Client: How does a nanobody grip a helical surface where greasy side chains sit among acidic ones? The target is a response regulator receiver domain-containing protein from Roseobacteraceae.

Target: MNNAFDGATVLILEDEAIISFDLELTAQDLGAARTVCAFSLREARDAVDAGRFDIAILDVNLPDGSSEALASRLEATGTLVIFHTGHGDPDTLGAHCPSAGFVAKPSSPQQIAAEAARLRAAAT

Starting nanobody: QVQLQESGGGLVQAGGSLRLSCAASGRTSSLAVMGWFRQAPGKEREFVTAILLRSGSTNYADSVKGRFTISRDNAKNTAYLQMNSLKPEDTAVYYCAGRSPGSYGYVLKLQYWGQGTQVTVSS

Predicted starting complex, target first:
């Protein structure tokens, strides 16, 4: 089974530096060609304005707002969106981003790879 | 299958600087992370810093932020730790450590370890 990260350009939106570091390592271990780390919604928005992504791993709540609108924008351009959710995150994410996946924190590379593969299969 | 060898340790006065090196040999194409840990006498080993070899992304323990810098030379399979503004509490054995790809990605869950190099900071 082809892993969705192999050769992918991946956006990581996470304001906690340690969590961002672990997600970047995970994407690279899964074969991502490029990773872009944003530590705020503003940085993520700038990255999306500057380029395209195959996969986005997004925290839901950032100090400067919710990532839900950015997720909808990414889905509209064909990006596989995975919310990397904390304990107690809102249940309404599916209503705004119906094609997005989710993986609870703390996550394993296997969980992230499986969710991405599920999303890619659903899109084709 | 990867061997790590530290060098550059020694004795330095407080406020001084040292640069540590860690040379990797063996199956070095399997390295994804290199980093540094330290252990003072009577204390648990603690994380100091790590670098993702492919991207160059770094992480630092709070106690060393702004004073220590990790870097790498992928062509030489070597990581460097520049330690500035050294304090007596930085006195420890410093261990180089590494991790191959495909493992679950804790920066602190490293597979390969060097023998350690002593850093002593005199007051």
């Amino acid at each position: 089974m082809n892993n969705a990260f192999d050769g992918a350009t991946v956006l990581i939106l996470e304001d906690e530096a340690i969590i961002s570091f672990d997600l970047e390592l995970t994407a690279q271990d899964l074969g991502a060609a490029r990773t872009v780390c944003a530590f705020s919604l503003r940085e993520a928005r700038d990255a999306v304005d500057a380029g395209r992504f195959d996969i986005a791993i997004l925290d839901v709540n950032l100090p400067d707002g919710s990532s839900e609108a950015l997720a909808s924008r990414l889905e509209a351009t064909g990006t596989l969106v995975i919310f990397h959710t904390g304990h107690g995150d809102p249940d309404t994410l599916g209503a705004h981003c119906p094609s997005a996946g989710f993986v609870a924190k703390p996550s394993s590379p296997q969980q992230i790879a499986a969710e991405a593969a599920r999303l890619r299969a659903a899109a084709t | 299958q990867v061997q790590l060898q530290e060098s550059g340790g020694g004795l330095v006065q407080a406020g001084g600087s040292l640069r540590l090196s860690c040379a990797a040999s063996g199956r070095t194409s399997s390295l994804a992370v290199m980093g540094w840990f330290r252990q003072a006498p009577g204390k648990e080993r603690e994380f100091v810093t790590a670098i993702l070899l492919r991207s160059g992304s770094t992480n630092y323990a709070d106690s060393v932020k702004g004073r220590f810098t990790i870097s790498r030379d992928n062509a030489k399979n070597t990581a460097y730790l520049q330690m500035n503004s050294l304090k007596p509490e930085d006195t420890a054995v410093y261990y180089c450590a590494g991790r191959s790809p495909g493992s679950y990605g804790y920066v602190l869950k490293l597979q390969y370890w060097g023998q350690g190099t002593q850093v002593t900071v005199s007051s």

Consultant: It has to cover the oily parts without leaving buried charges unpartnered. Every complex here is modelled and every outcome predicted, not measured. Numbering is sequential along each chain, with no antibody scheme. Each trial mutates the parent sequence, meaning the best binder so far.

Client: Binder Leu52, in CDR2, rests on target Phe21, Glu24 and Leu25; in CDR3, Gly102 and Gly105 graze target Asp29 and Pro109 respectively. Your verdict on p.Leu52Tyr, p.Gly102Gln and p.Gly105Leu: tighter, looser or the same?

Consultant: Looser, by prediction. No reliable pose emerges; three larger side chains may crowd the interface.

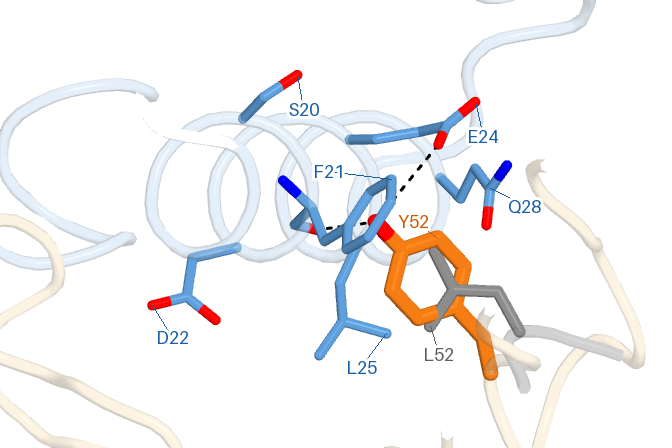
Binder p.Leu52Tyr near target Phe21, Glu24 and Leu25, with the old side chain gray, the new orange and target residues blue. Throughout, dashed lines are the polar contacts of just the one model drawn; the text goes by what most predictions agree on, which may be fewer bonds.

Client: In CDR2, Arg54 hydrogen-bonds to the backbone of target Ala32 and Ala33; CDR3's Tyr104 lies against target Ser108 and Pro109. After p.Leu52His, p.Arg54Lys and p.Tyr104Asp, does the binder attach better?

Consultant: No, it is predicted to attach less well. Its placement is uncertain, and any of the three could be responsible.

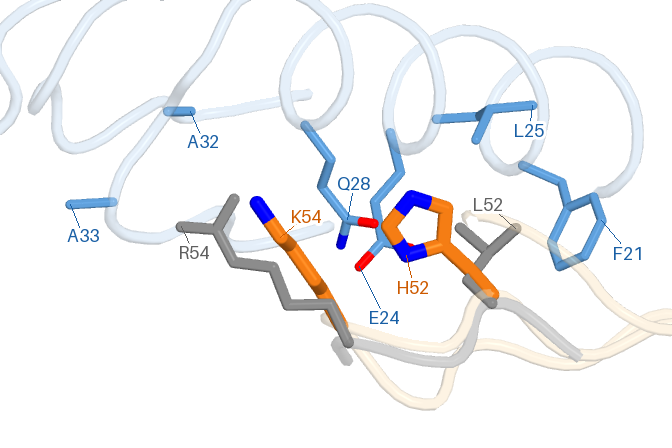
Binder p.Leu52His and p.Arg54Lys, overlaid on the parent pose, near target Phe21, Ala32 and Ala33.

Client: CDR2's Ser57 hydrogen-bonds to target Glu24. How would p.Leu52Val with p.Ser57Phe change engagement?

Consultant: They weaken predicted engagement, leaving no dependable pose. Valine has less reach and phenylalanine lacks a hydroxyl; either might matter.

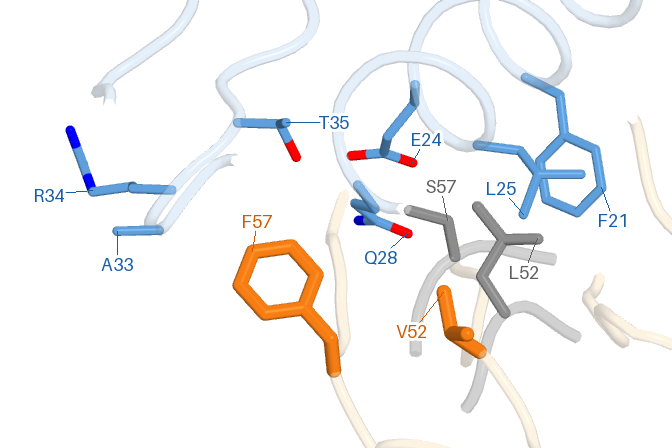
Binder p.Leu52Val and p.Ser57Phe near target Phe21, Glu24 and Leu25.

Client: Binder Thr58 just brushes target Phe21. Is p.Leu52Arg with p.Thr58Ser predicted to improve on the parent sequence?

Consultant: No, a step backward. The contacts are unresolved, but arginine's charge plausibly suits leucine's oily spot poorly.

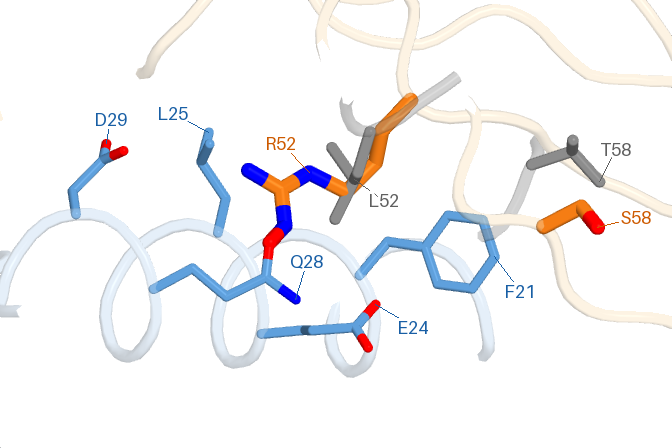
Binder p.Leu52Arg and p.Thr58Ser near target Phe21, Glu24 and Leu25.

Client: CDR1's Ala32 skims target Leu25, and CDR3's Pro101 skims target Asp29. Characterise p.Ala32Ser, p.Leu52Arg and p.Pro101Arg together.

Consultant: Unfavourable: predicted binding suffers, again without a trustworthy pose. Every trial so far replaces Leu52, making that the common suspect. The starting nanobody remains the parent sequence.

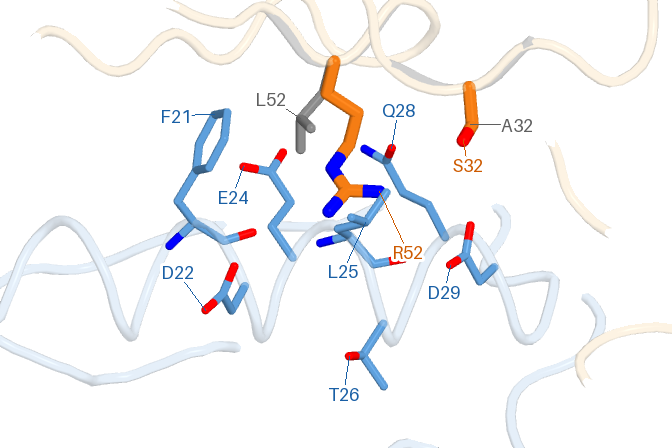
Binder p.Leu52Arg and p.Ala32Ser, overlaid on the parent pose, near target Phe21, Leu25 and Asp29.

Client: CDR3's Arg99 touches target Leu25 and forms a salt bridge with Asp29. Tighter, looser or the same with p.Arg99Tyr and p.Pro101Arg?

Consultant: Far tighter in the prediction, so both are kept. The binder shifts, and Tyr99 meets target Ile18. Arg101 lies on target Leu25, forms salt bridges with Asp22 and Asp29, and hydrogen-bonds to Thr26 and the Asp22 backbone. Among other rearrangements, binder Val33 trades target Leu25 for Phe21, and framework Phe47 reaches target Ala17. Relocating the positive charge probably serves the acids better while tyrosine adds packing, though neither mutation is isolated.

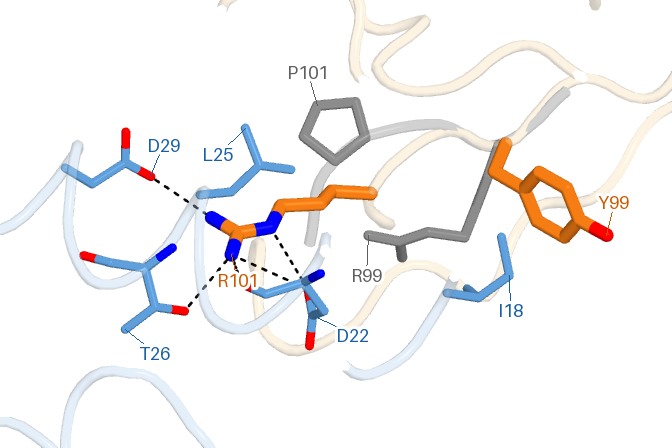
Binder p.Pro101Arg and p.Arg99Tyr near target Ile18, Asp22 and Asp29, with the old binder overlaid on the new pose.

Client: CDR3's Leu108 contacts target Ile18, Phe21, Asp22 and Leu25, and its backbone hydrogen-bonds to Asp22. Does p.Leu108Ala attach better?

Consultant: No, less well, as modelled. Alanine keeps no stable contact, presumably being too short to cover that hydrophobic patch.

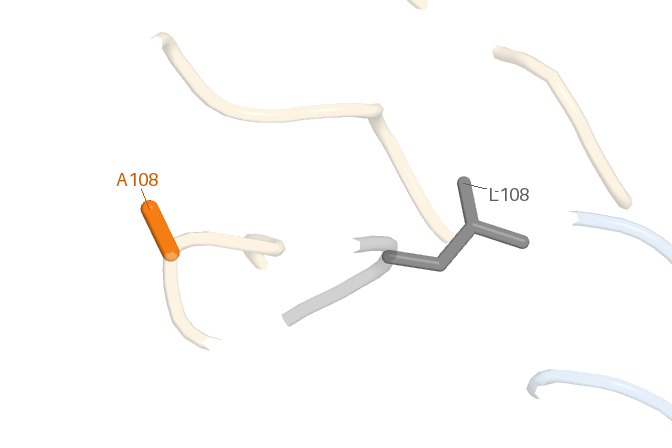
Binder p.Leu108Ala, old binder overlaid on the new pose, with no target residue close enough to draw.

Client: In CDR2, Ile51 grazes target Phe21, Ser55 and Ser57 hydrogen-bond to target Glu24, and Ser57 also touches Phe21. How would p.Ile51Phe, p.Ser55Thr and p.Ser57Thr change engagement?

Consultant: They strengthen predicted engagement and join the parent sequence. Both threonines keep their hydrogen bonds; Thr55 adds packing against target Glu24, and Thr57 against target Cys37 and Phe39. Phe51 still hardly makes contact. Adding methyl groups while retaining hydroxyls is a likely benefit, although the three contributions cannot be separated.

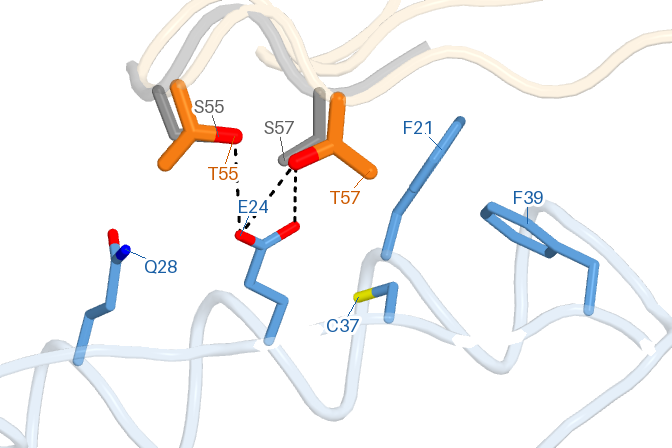
Binder p.Ser57Thr and p.Ser55Thr near target Phe21, Glu24, Cys37 and Phe39.

Client: Thr57 has those contacts, Arg101 now holds target Leu25 and Asp29, and CDR3's Val107 brushes target Asp22 and Ser107. Are p.Thr57Pro, p.Arg101Gly and p.Val107Leu a predicted improvement?

Consultant: No, a large step backward. The pose moves and Leu107 reaches target Leu25, but Pro57 and Gly101 make no lasting contact. The new packing probably cannot repay losing a hydroxyl and a charge facing acids.

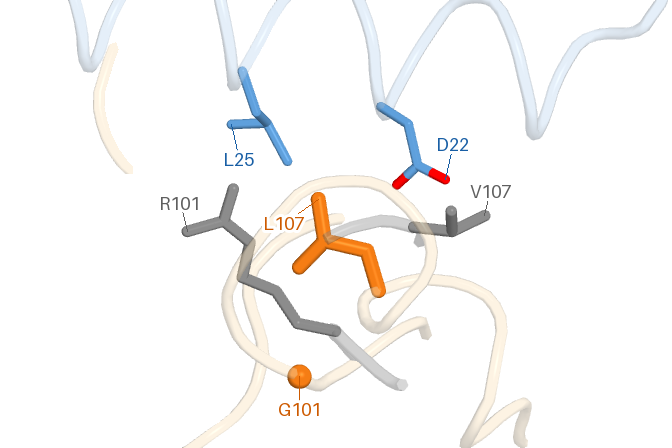
Binder p.Val107Leu and p.Arg101Gly near target Asp22 and Leu25, with the old binder overlaid on the new pose.

Client: Binder Leu52 and Leu108 both cover target Phe21 and Leu25, while CDR2's Asn59 meets target Ala17 and Phe39. Characterise p.Leu52Met, p.Asn59His and p.Leu108Arg.

Consultant: Strongly unfavourable for predicted binding. Met52 loses target Glu24, His59 loses target Ala17, and Arg108 finds no steady partner. Binder Thr55 also lets go of Glu24. Arginine seems ill suited to that hydrophobic patch, but the blame may be shared.

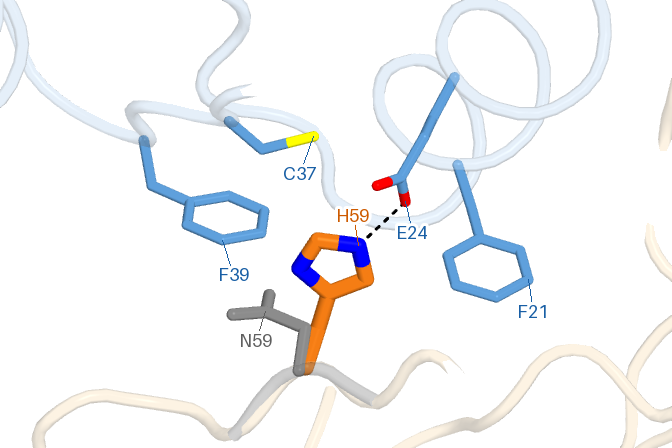
Binder p.Asn59His near target Phe21 and Phe39, with the old binder overlaid on the new pose.

Client: Binder Arg54 now leans on target Leu25 and pairs with Asp29. Your verdict on p.Arg54Trp?

Consultant: Predicted looser. Tryptophan only grazes target Gln28, and binder Leu108 loses target Ile18. The bulky ring apparently offers little in exchange for arginine's packing and salt bridge.

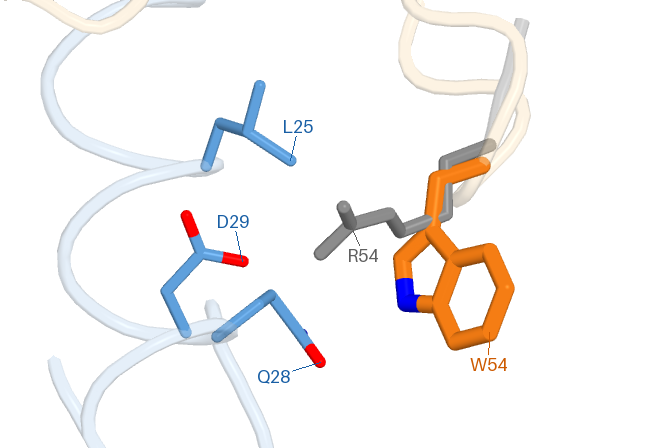
Binder p.Arg54Trp near target Leu25, Gln28 and Asp29.

Client: From that same arginine, does p.Arg54Leu attach better?

Consultant: Yes, it is predicted to attach better, and it is carried forward. Leu54 nestles against target Leu25 and Gln28, and binder Thr55 gains Gln28 too. The salt bridge and Leu108's contact with target Ile18 disappear here as well, so fit probably distinguishes leucine from tryptophan.

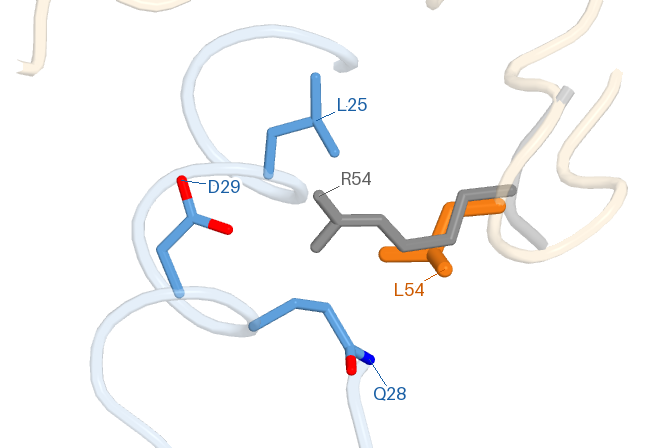
Binder p.Arg54Leu near target Leu25, Gln28 and Asp29.

Client: Binder Tyr99 rests on target Ile18, and Gly105 skims target Pro109. How would p.Tyr99Asn with p.Gly105Asp change engagement?

Consultant: They greatly weaken predicted engagement, and no reliable pose remains. Losing the ring, or bringing another acid toward an acidic surface, could explain it.

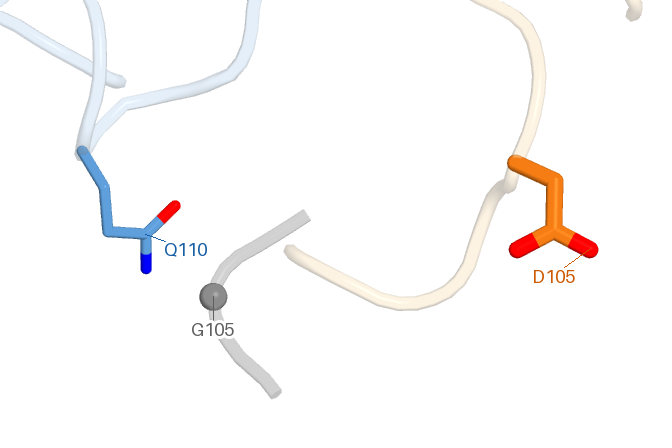
Binder p.Gly105Asp, overlaid on the parent pose, near target Gln110.

Client: Binder Ala32 scarcely reaches target Leu25. Is p.Ala32Lys a predicted improvement?

Consultant: No, roughly equal, so the parent sequence stays. Lys32 lies against target Leu25, and binder Arg101 regains bonds to target Asp22 and Thr26, while binder Ala50 loses target Phe21. The contacts do not clearly explain the tie.

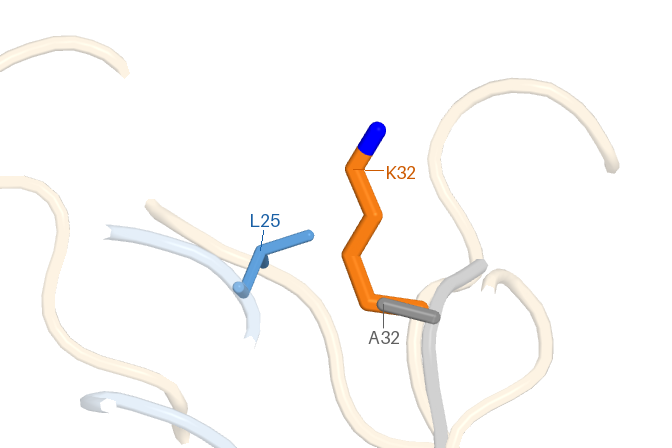
Binder p.Ala32Lys near target Leu25.

Client: Binder Leu52 still covers target Phe21, Glu24 and Leu25; Thr57 touches target Phe21, Cys37 and Phe39 and bonds to Glu24. Characterise p.Leu52Gln with p.Thr57Ser.

Consultant: Very unfavourable: predicted binding suffers badly. Gln52 gains a hydrogen bond to target Gln28 but leaves Glu24. Ser57 keeps its bond but loses target Cys37 and Phe39, and binder Leu54 loses its packing. An extra polar bond seems poor compensation for that much close contact.

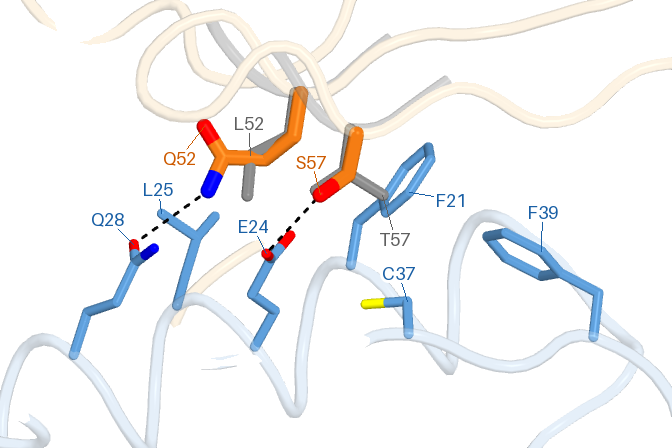
Binder p.Thr57Ser and p.Leu52Gln near target Phe21, Glu24, Gln28 and Phe39.

Client: CDR2's Ala50 sits against target Phe21. Tighter, looser or the same with p.Ala50Trp?

Consultant: Far looser, by prediction. Trp50 touches target Ala17, Ser20, Phe21 and Phe39 and hydrogen-bonds to Glu24, yet the binder shifts: Leu52 loses target Phe21, and Leu54 loses target Leu25 and Gln28. The ring probably wedges its neighbours out of place.

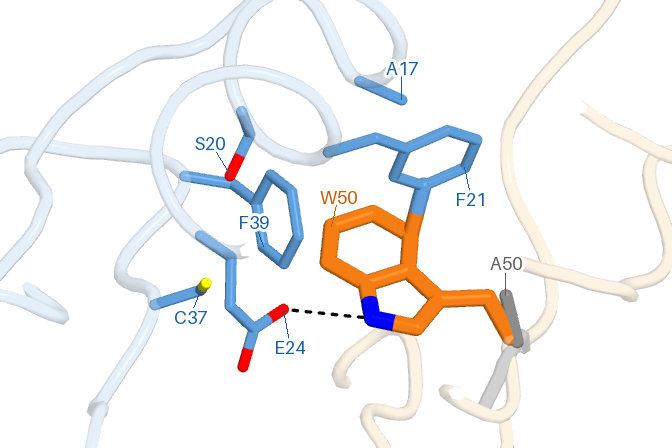
Binder p.Ala50Trp near target Ala17, Phe21, Glu24 and Phe39, with the old binder overlaid on the new pose.

Client: Which design comes out best overall?

Consultant: The one carrying p.Ile51Phe, p.Arg54Leu, p.Ser55Thr, p.Ser57Thr, p.Arg99Tyr and p.Pro101Arg. It is predicted to bind far better than the start, with a confidently modelled interface.

Its sequence: QVQLQESGGGLVQAGGSLRLSCAASGRTSSLAVMGWFRQAPGKEREFVTAFLLLTGTTNYADSVKGRFTISRDNAKNTAYLQMNSLKPEDTAVYYCAGYSRGSYGYVLKLQYWGQGTQVTVSS

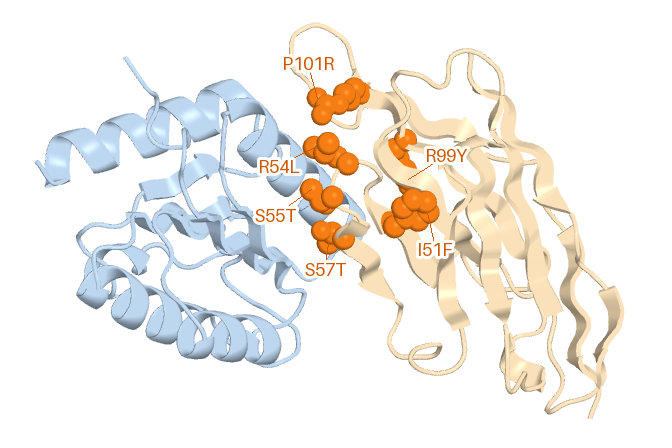
The final complex, target pale blue and binder pale orange, with side chains that differ from the start as orange spheres.

Client: So what does this target want from a binder?

Consultant: The predictions favour medium-sized hydrophobic side chains over target Phe21 and Leu25, supplied by binder leucines 52, 54 and 108. Single mutations support Leu54 and Leu108; every replacement of Leu52 loses, but always alongside other mutations.

Around that core, they favour partners for the acids: binder Thr55 and Thr57 offering hydroxyls to target Glu24, and binder Arg101 pairing with target Asp29. Binder Tyr99 adds an aromatic ring against target Ile18. These preferences rest on combined mutations.

Keep binder position 50 small, and avoid tryptophan at 54, shortening Leu108, or putting polar or charged groups at 52 and 108. Extra contacts at one position appear to be worth little when they dislodge the surrounding packing.